User: Which surface of the target, a DinB family protein, does this minibinder cover? Here are the starting sequences.

Target: MSEKSDLLRHFLASIAYHATKAIKDAPGCYQELDIGKGVRTPREILHHITGVLSYAHSFYEHYDTTYFEDKPWDGEVKHFYETLANLDRSLSEKRQGEVTEEQLLQGPLSDSMAHIGQLLMLRRLAGSPVPSENFIYADIRRGVVGPDQPEPVAPDEKP

Binder: SEIEERIARVEDKIKDAKEDLEKAKENAAKVEAAADDDADDEEVEEAEEAVDKASSRLGRLMFQLKELEEERKQ

Advisor: It covers a helical patch rich in aromatic residues and histidines, along with the neighboring loops. The binder's second helix lies across it, setting F63 among target G51, V52, Y55 and Y67, and R60 beside target Y55, S58, F59 and E98. Every complex here is modeled, so structures and binding outcomes alike are predictions rather than measurements. Each trial changes the binder and is compared with the parent sequence, the best design up to that point.

User: Between the M62R variant and the parent sequence, which is predicted to bind more tightly?

Advisor: The M62R variant, so the substitution is carried forward. Methionine rests against target F68, and arginine does the same. Its long stem can cover an aromatic ring while its charged tip stays in water, but no new contact accounts for the gain.

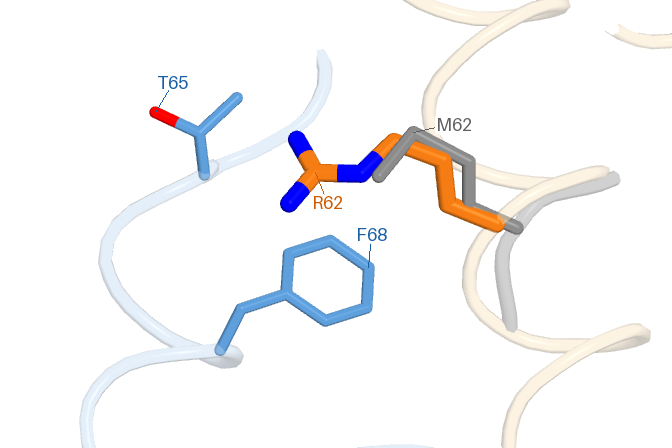
M62R near target T65 and F68, with the old side chain gray, the new one orange and target residues blue. Dashes in these pictures mark polar contacts in a single prediction; some don't hold up in repeat predictions, and the text doesn't count them.

User: Does S56L/R60K leave binding intact?

Advisor: No, predicted binding is severely impaired. Binder S56 hydrogen-bonds to the backbone of target E61 and Y63. Binder R60 lies against target Y55, S58 and F59, hydrogen-bonds to both the side chain and backbone of S58, and forms a salt bridge with E98. Leucine has no hydroxyl, and lysine keeps the charge with fewer ways to donate hydrogen bonds. The variant cannot be placed reliably, and either substitution could be responsible.

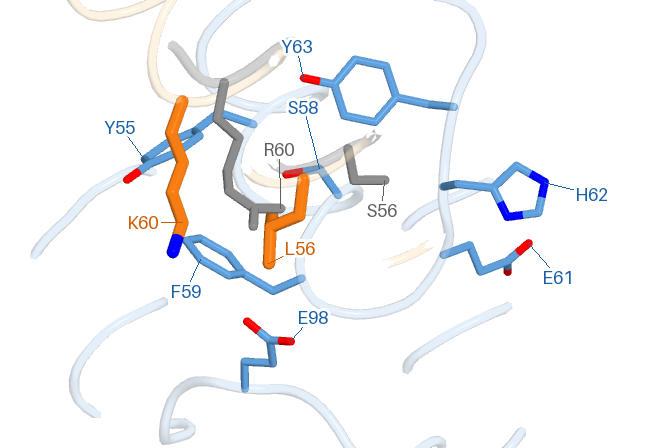
S56L/R60K with target Y55, S58, F59, E61, H62, Y63 and E98.

User: Does F63H tend to improve or spoil binding?

Advisor: It is predicted to spoil it badly, leaving no dependable binding pose. Phenylalanine fills a largely nonpolar hollow formed by target G51, V52, Y55 and Y67, where the glycine leaves room for a ring. Histidine is smaller and more polar, so it probably fills that space poorly and costs more to bury.

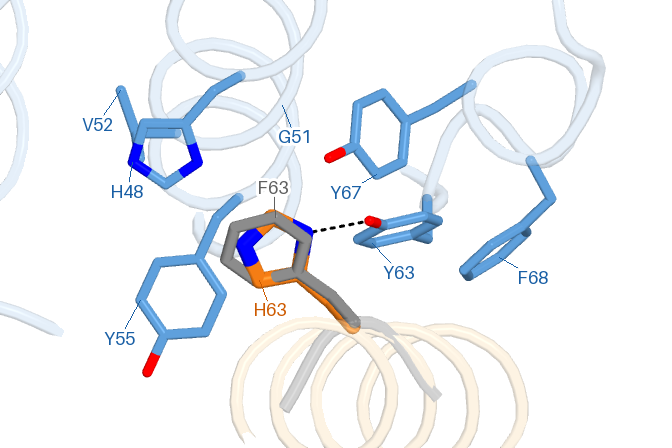
F63H among target residues including G51, V52, Y55 and Y67.

User: Does R60D compromise binding relative to the parent sequence?

Advisor: Yes, the predicted loss is large, and the binder's position becomes uncertain. Aspartate is too short to lie along target Y55 and F59, cannot donate arginine's hydrogen bonds to S58, and brings a negative charge toward E98. Any of these could contribute.

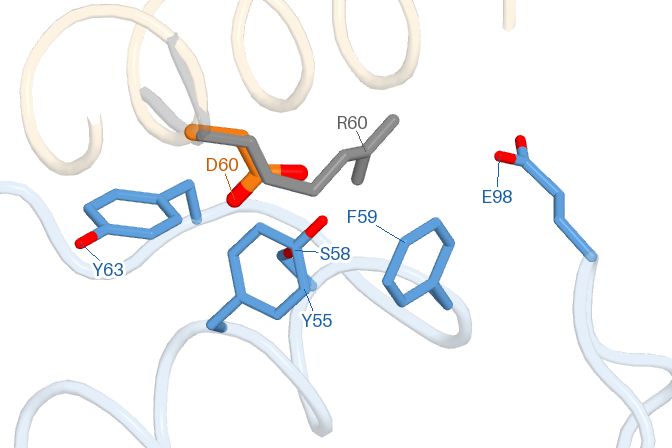
R60D laid onto the earlier design's pose, with target Y55, S58, F59, Y63 and E98.

User: Which should hold the target more tightly, Q64L or the parent sequence?

Advisor: Neither; they look equivalent in the predictions, and Q64 stays. The glutamine only grazes target Y55, whereas leucine settles against it. A nonpolar side chain suits that ring, yet the added contact brings no evident benefit.

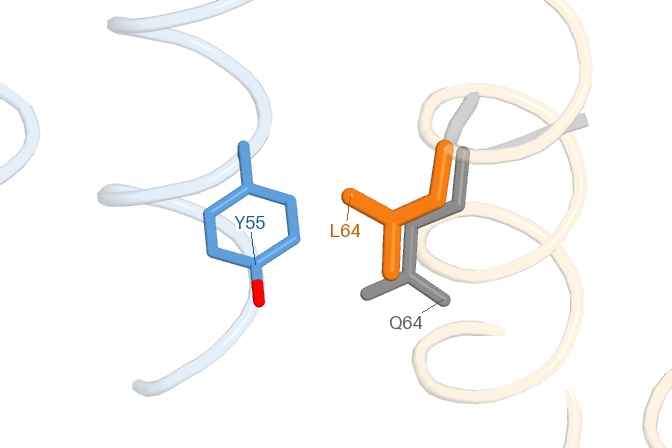
Q64L beside target Y55.

User: Is binding preserved with K66V?

Advisor: No, it is predicted to weaken. Lysine and valine both touch target F68, but elsewhere binder E67 loses its salt bridge with target R40. A short, branched residue may shift the helix, and valine is a poorer helix former, though the contacts do not establish the cause.

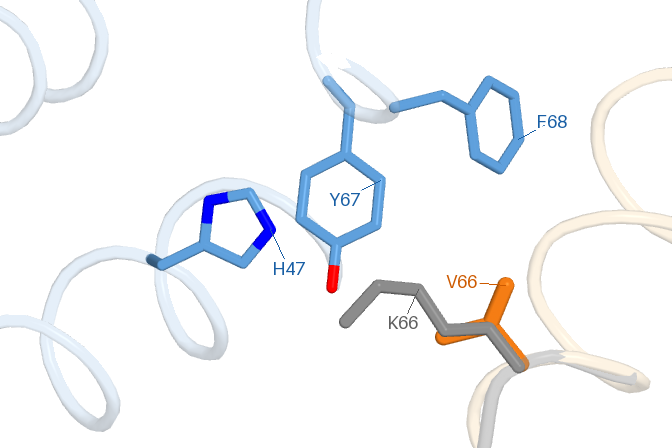
K66V with target H47, Y67 and F68.

User: Is R60L/F63L likely to help or harm binding?

Advisor: The prediction is serious harm, with no trustworthy arrangement of the complex. Leucine at binder position 60 gives up the polar links to target S58 and E98. At 63 it stays hydrophobic but lacks the flat ring that fits between target Y55 and Y67. This trial cannot show whether F63L alone is tolerated.

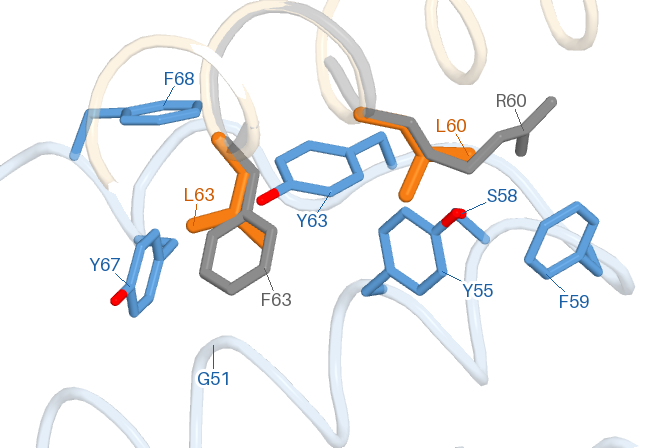
R60L/F63L laid onto the earlier design's pose, with target residues including G51, Y55, S58, F59 and Y67.

User: Does S56G/E67N cost anything in binding?

Advisor: No, it is a predicted improvement, and both substitutions join the parent sequence. Binder position 56 loses its hydrogen bonds to the backbone of target E61 and Y63, with glycine just brushing S58 and Y63. Position 67 loses its salt bridge with target R40 and its hydrogen bond to H48, which asparagine only skims.

The gains appear elsewhere. Binder S55 now leans against target H62 and hydrogen-bonds to the backbone of target Y63, while binder K66 meets target Y67. The smaller residues may let the helix seat itself differently, but neither can be credited alone.

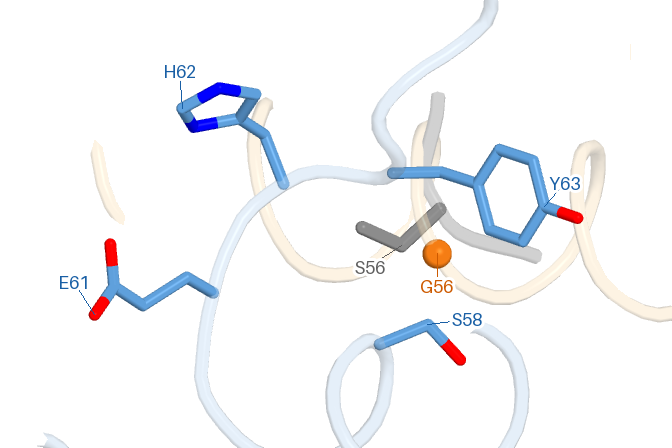
S56G with target S58, E61, H62 and Y63.

User: Set S55M/R60A against the parent sequence: which is the tighter predicted binder?

Advisor: The parent sequence, by a wide margin. Methionine removes the hydroxyl from binder position 55 and adds bulk beside target H62 and Y63. Alanine removes nearly all of the side chain that reaches target S58 and E98. With no credible pose for the variant, the two effects cannot be separated.

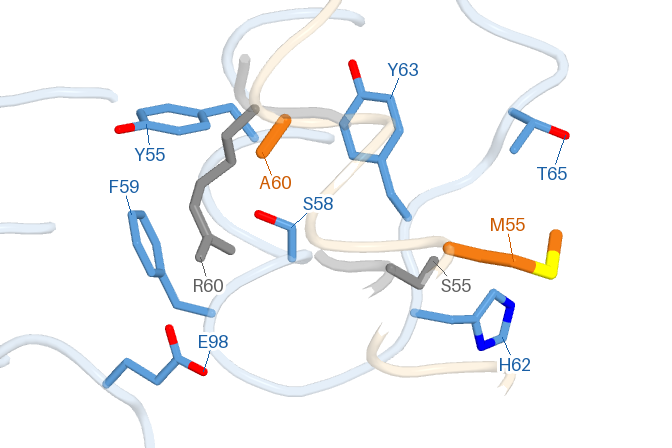
S55M/R60A with target residues including Y55, S58, H62, Y63 and E98.

User: Does binding survive R60M?

Advisor: No, it is greatly impaired in the prediction, and the docking is unreliable. Methionine is long and flexible enough, in principle, to follow arginine along target Y55 and F59, but cannot reproduce its bonds to S58 and E98. That suggests nonpolar contact alone is insufficient here.

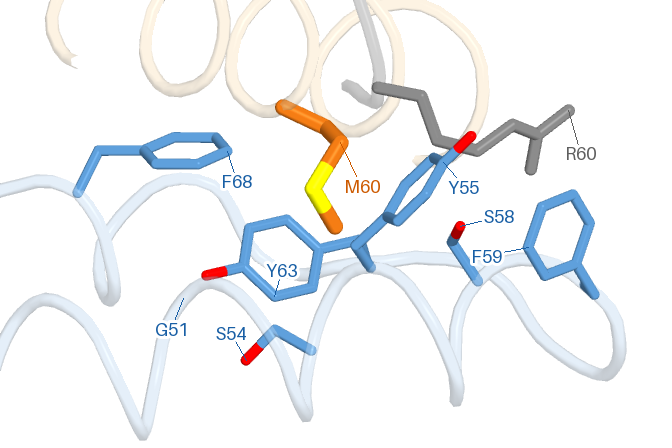
R60M near target residues including Y55, S58 and F59.

User: Would K53R tend to strengthen or weaken binding?

Advisor: It seems to do neither in the modeled complex, so K53 remains. Both side chains make only glancing contact with target E98. Their positive charge complements the glutamate, but neither forms a salt bridge with it.

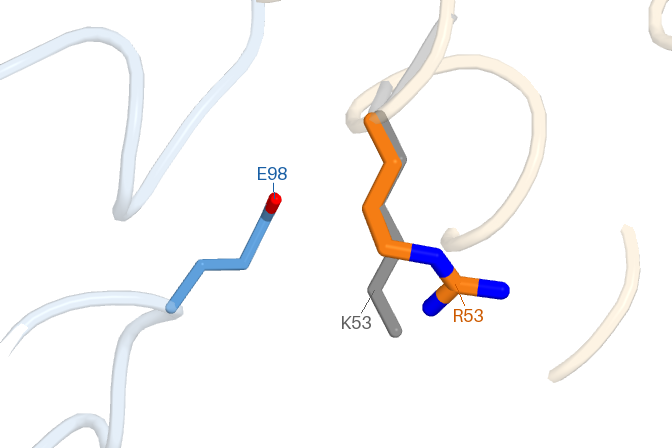
K53R near target E98.

User: Is binding compromised by S55T/R60M?

Advisor: Yes, the computed drop is steep, and no convincing pose emerges. Threonine keeps a hydroxyl but adds a methyl group near target H62 and Y63, while methionine again forfeits the bonds to target S58 and E98. R60M does comparable damage alone, so this says little about threonine.

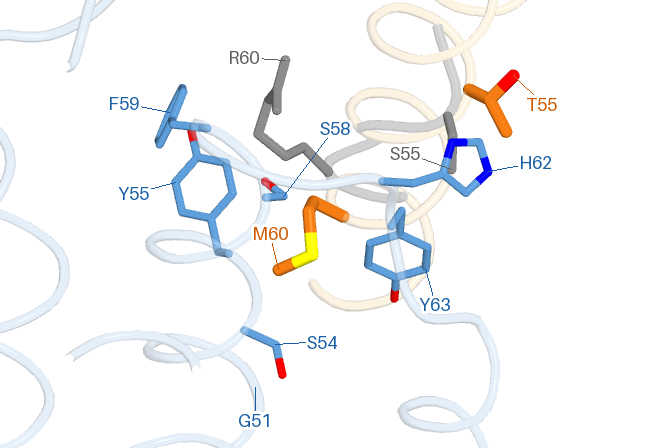
S55T/R60M with target residues including Y55, S58, F59, H62 and Y63.

User: Of D52T and the parent sequence, which is expected to bind better?

Advisor: D52T is, and it becomes the new parent sequence. Aspartate simply rests against target H62. Threonine keeps that contact, adds a hydrogen bond to H62, and also touches target E61. The new bond plausibly helps, as may removing a negative charge next to a glutamate.

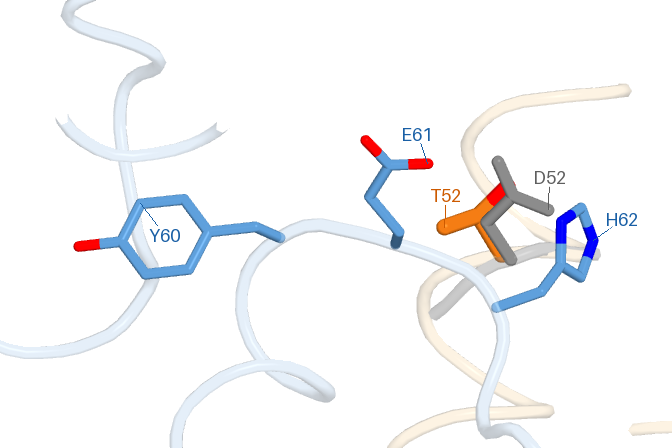
D52T beside target Y60, E61 and H62.

User: Does R60V leave the interaction intact?

Advisor: No, predicted binding falls sharply, and the binder has no well-defined position. Valine is short, branched and nonpolar. It probably covers little of target Y55 and F59, and offers nothing to replace arginine's bonds with S58 and E98.

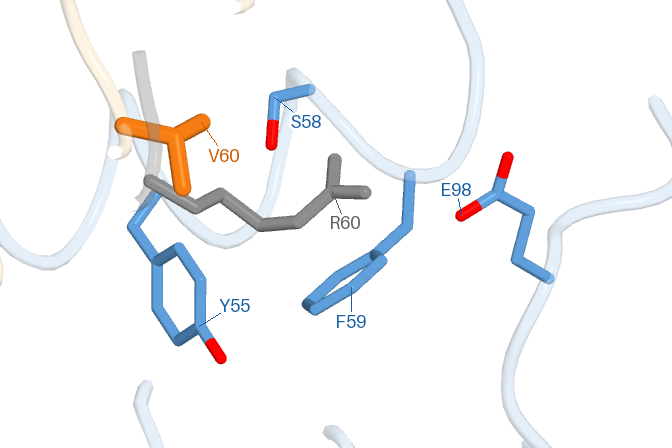
R60V with target Y55, S58, F59 and E98.

User: Does R60L/R62N lean toward improving binding or spoiling it?

Advisor: Toward spoiling it, heavily, according to the prediction. Leucine cannot make the polar bonds to target S58 and E98, and asparagine at binder position 62 has less length to lay against target F68. The pose is too uncertain to read. Other results at position 60 make R60L the likelier cause, but R62N is not isolated.

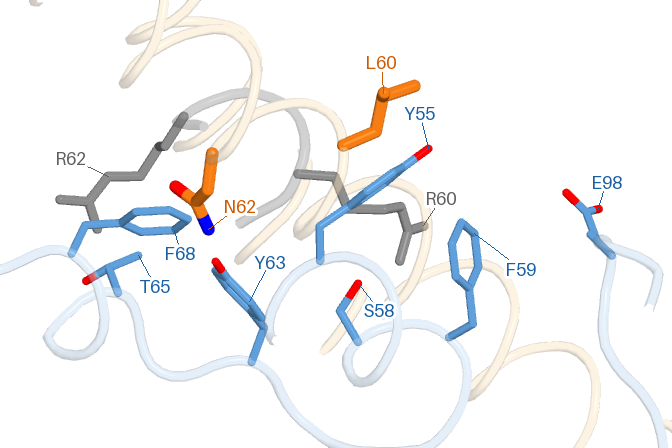
R60L/R62N with target residues including Y55, S58, F59, F68 and E98.

User: Does R60F set binding back relative to the parent sequence?

Advisor: Yes, it is predicted to be far weaker, again without a reliable pose. An aromatic ring might seem a natural partner for target Y55 and F59, but it cannot supply the hydrogen bonds to S58 or the salt bridge with E98. Bulk apparently does not replace arginine's polar tip.

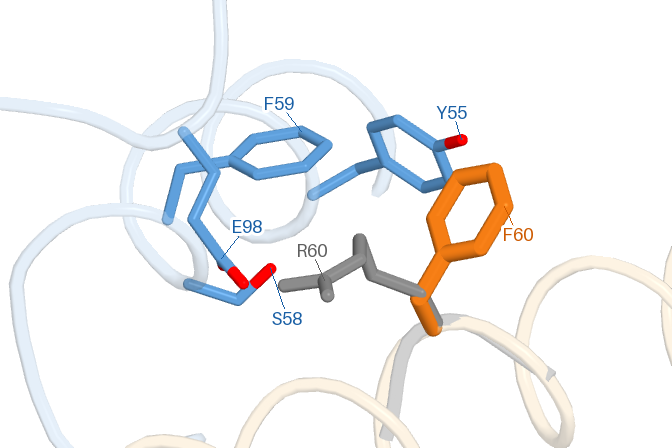
R60F laid onto the earlier design's pose, with target Y55, S58, F59 and E98.

User: Compare K66R with the parent sequence: which binds more tightly?

Advisor: The parent sequence is predicted to. Its lysine lies against target Y67. Arginine gives that up to touch target F68, hydrogen-bond to H47 and the F68 backbone, and form a salt bridge with D70. These contacts look attractive and do not explain the decline. Lysine is favored over both a shorter nonpolar residue and a larger charged one.

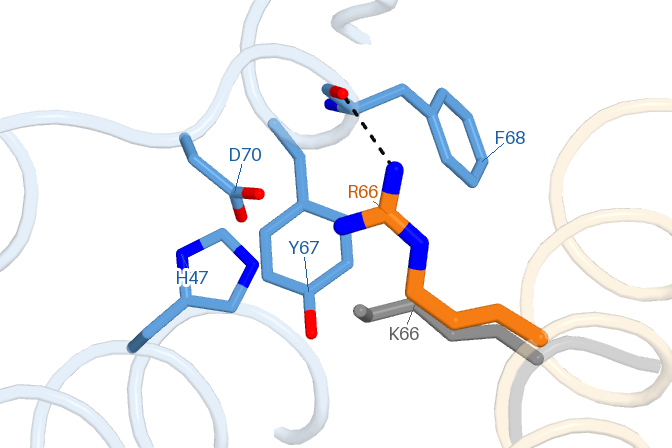
K66R with target H47, Y67, F68 and D70.

User: Does binding hold up with K53R/S55T?

Advisor: No, the predicted impairment is large. Binder R53 makes fuller contact with target E98 than lysine does. Binder T55 still touches target H62 but loses serine's hydrogen bond to the Y63 backbone. Binder K66 also leaves target Y67 and hydrogen-bonds to H47 and the F68 backbone. Since K53R alone is about neutral in the earlier parent sequence, threonine is the stronger suspect, perhaps because its methyl group crowds the loop. A combined effect remains possible.

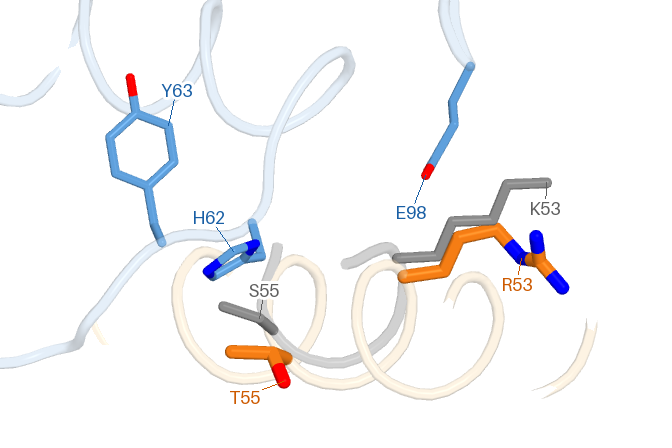
K53R/S55T with target H62, Y63 and E98.

User: Which design is best overall, and what does this target want from a binder?

Advisor: The best carries D52T/S56G/M62R/E67N. It is predicted to bind far better than the starting design, and its interface is modeled with confidence.

Final binder: SEIEERIARVEDKIKDAKEDLEKAKENAAKVEAAADDDADDEEVEEAEEAVTKASGRLGRLRFQLKNLEEERKQ

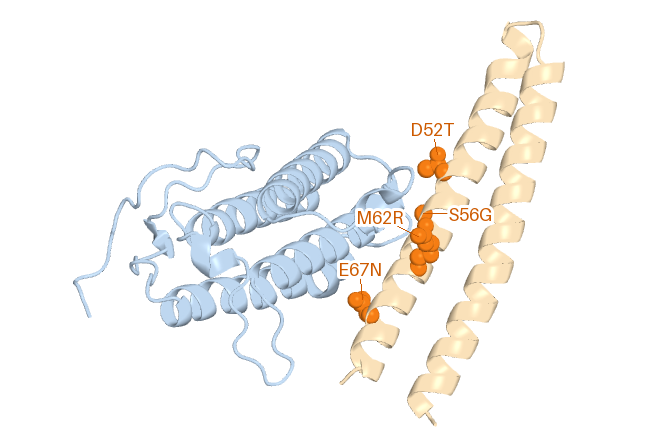
The whole final complex, with the target pale blue, the binder pale orange and side chains that differ from the start as orange spheres.

The predictions favor two anchors on the binder's second helix, both present from the start. Position 60 calls for arginine, whose stem lies along target Y55 and F59 while its tip bonds to S58 and E98. Every variant that replaces it fares much worse, although lysine, leucine and alanine appear only in pairs. Position 63 favors a nonpolar aromatic ring, with phenylalanine nestled among target H48, G51, V52, Y55 and Y67.

Along the target loop from E61 to Y63, the predictions favor small polar binder residues: T52 bonding to target H62, and S55 bonding to the Y63 backbone. Binder G56 and N67 are favored as a pair. Long, positively charged side chains suit the aromatic edge, with binder R62 against target F68 and binder K66 against target Y67. Binder E70 completes the interface with a salt bridge to target R40.

The predictions argue against replacing binder R60, putting histidine at 63, putting valine or arginine at 66, and probably enlarging S55. The single substitutions at 53 and 64 make little difference. Extra contacts are no guarantee of tighter predicted binding here, and some polar bonds can be given up while the two anchors stay in place.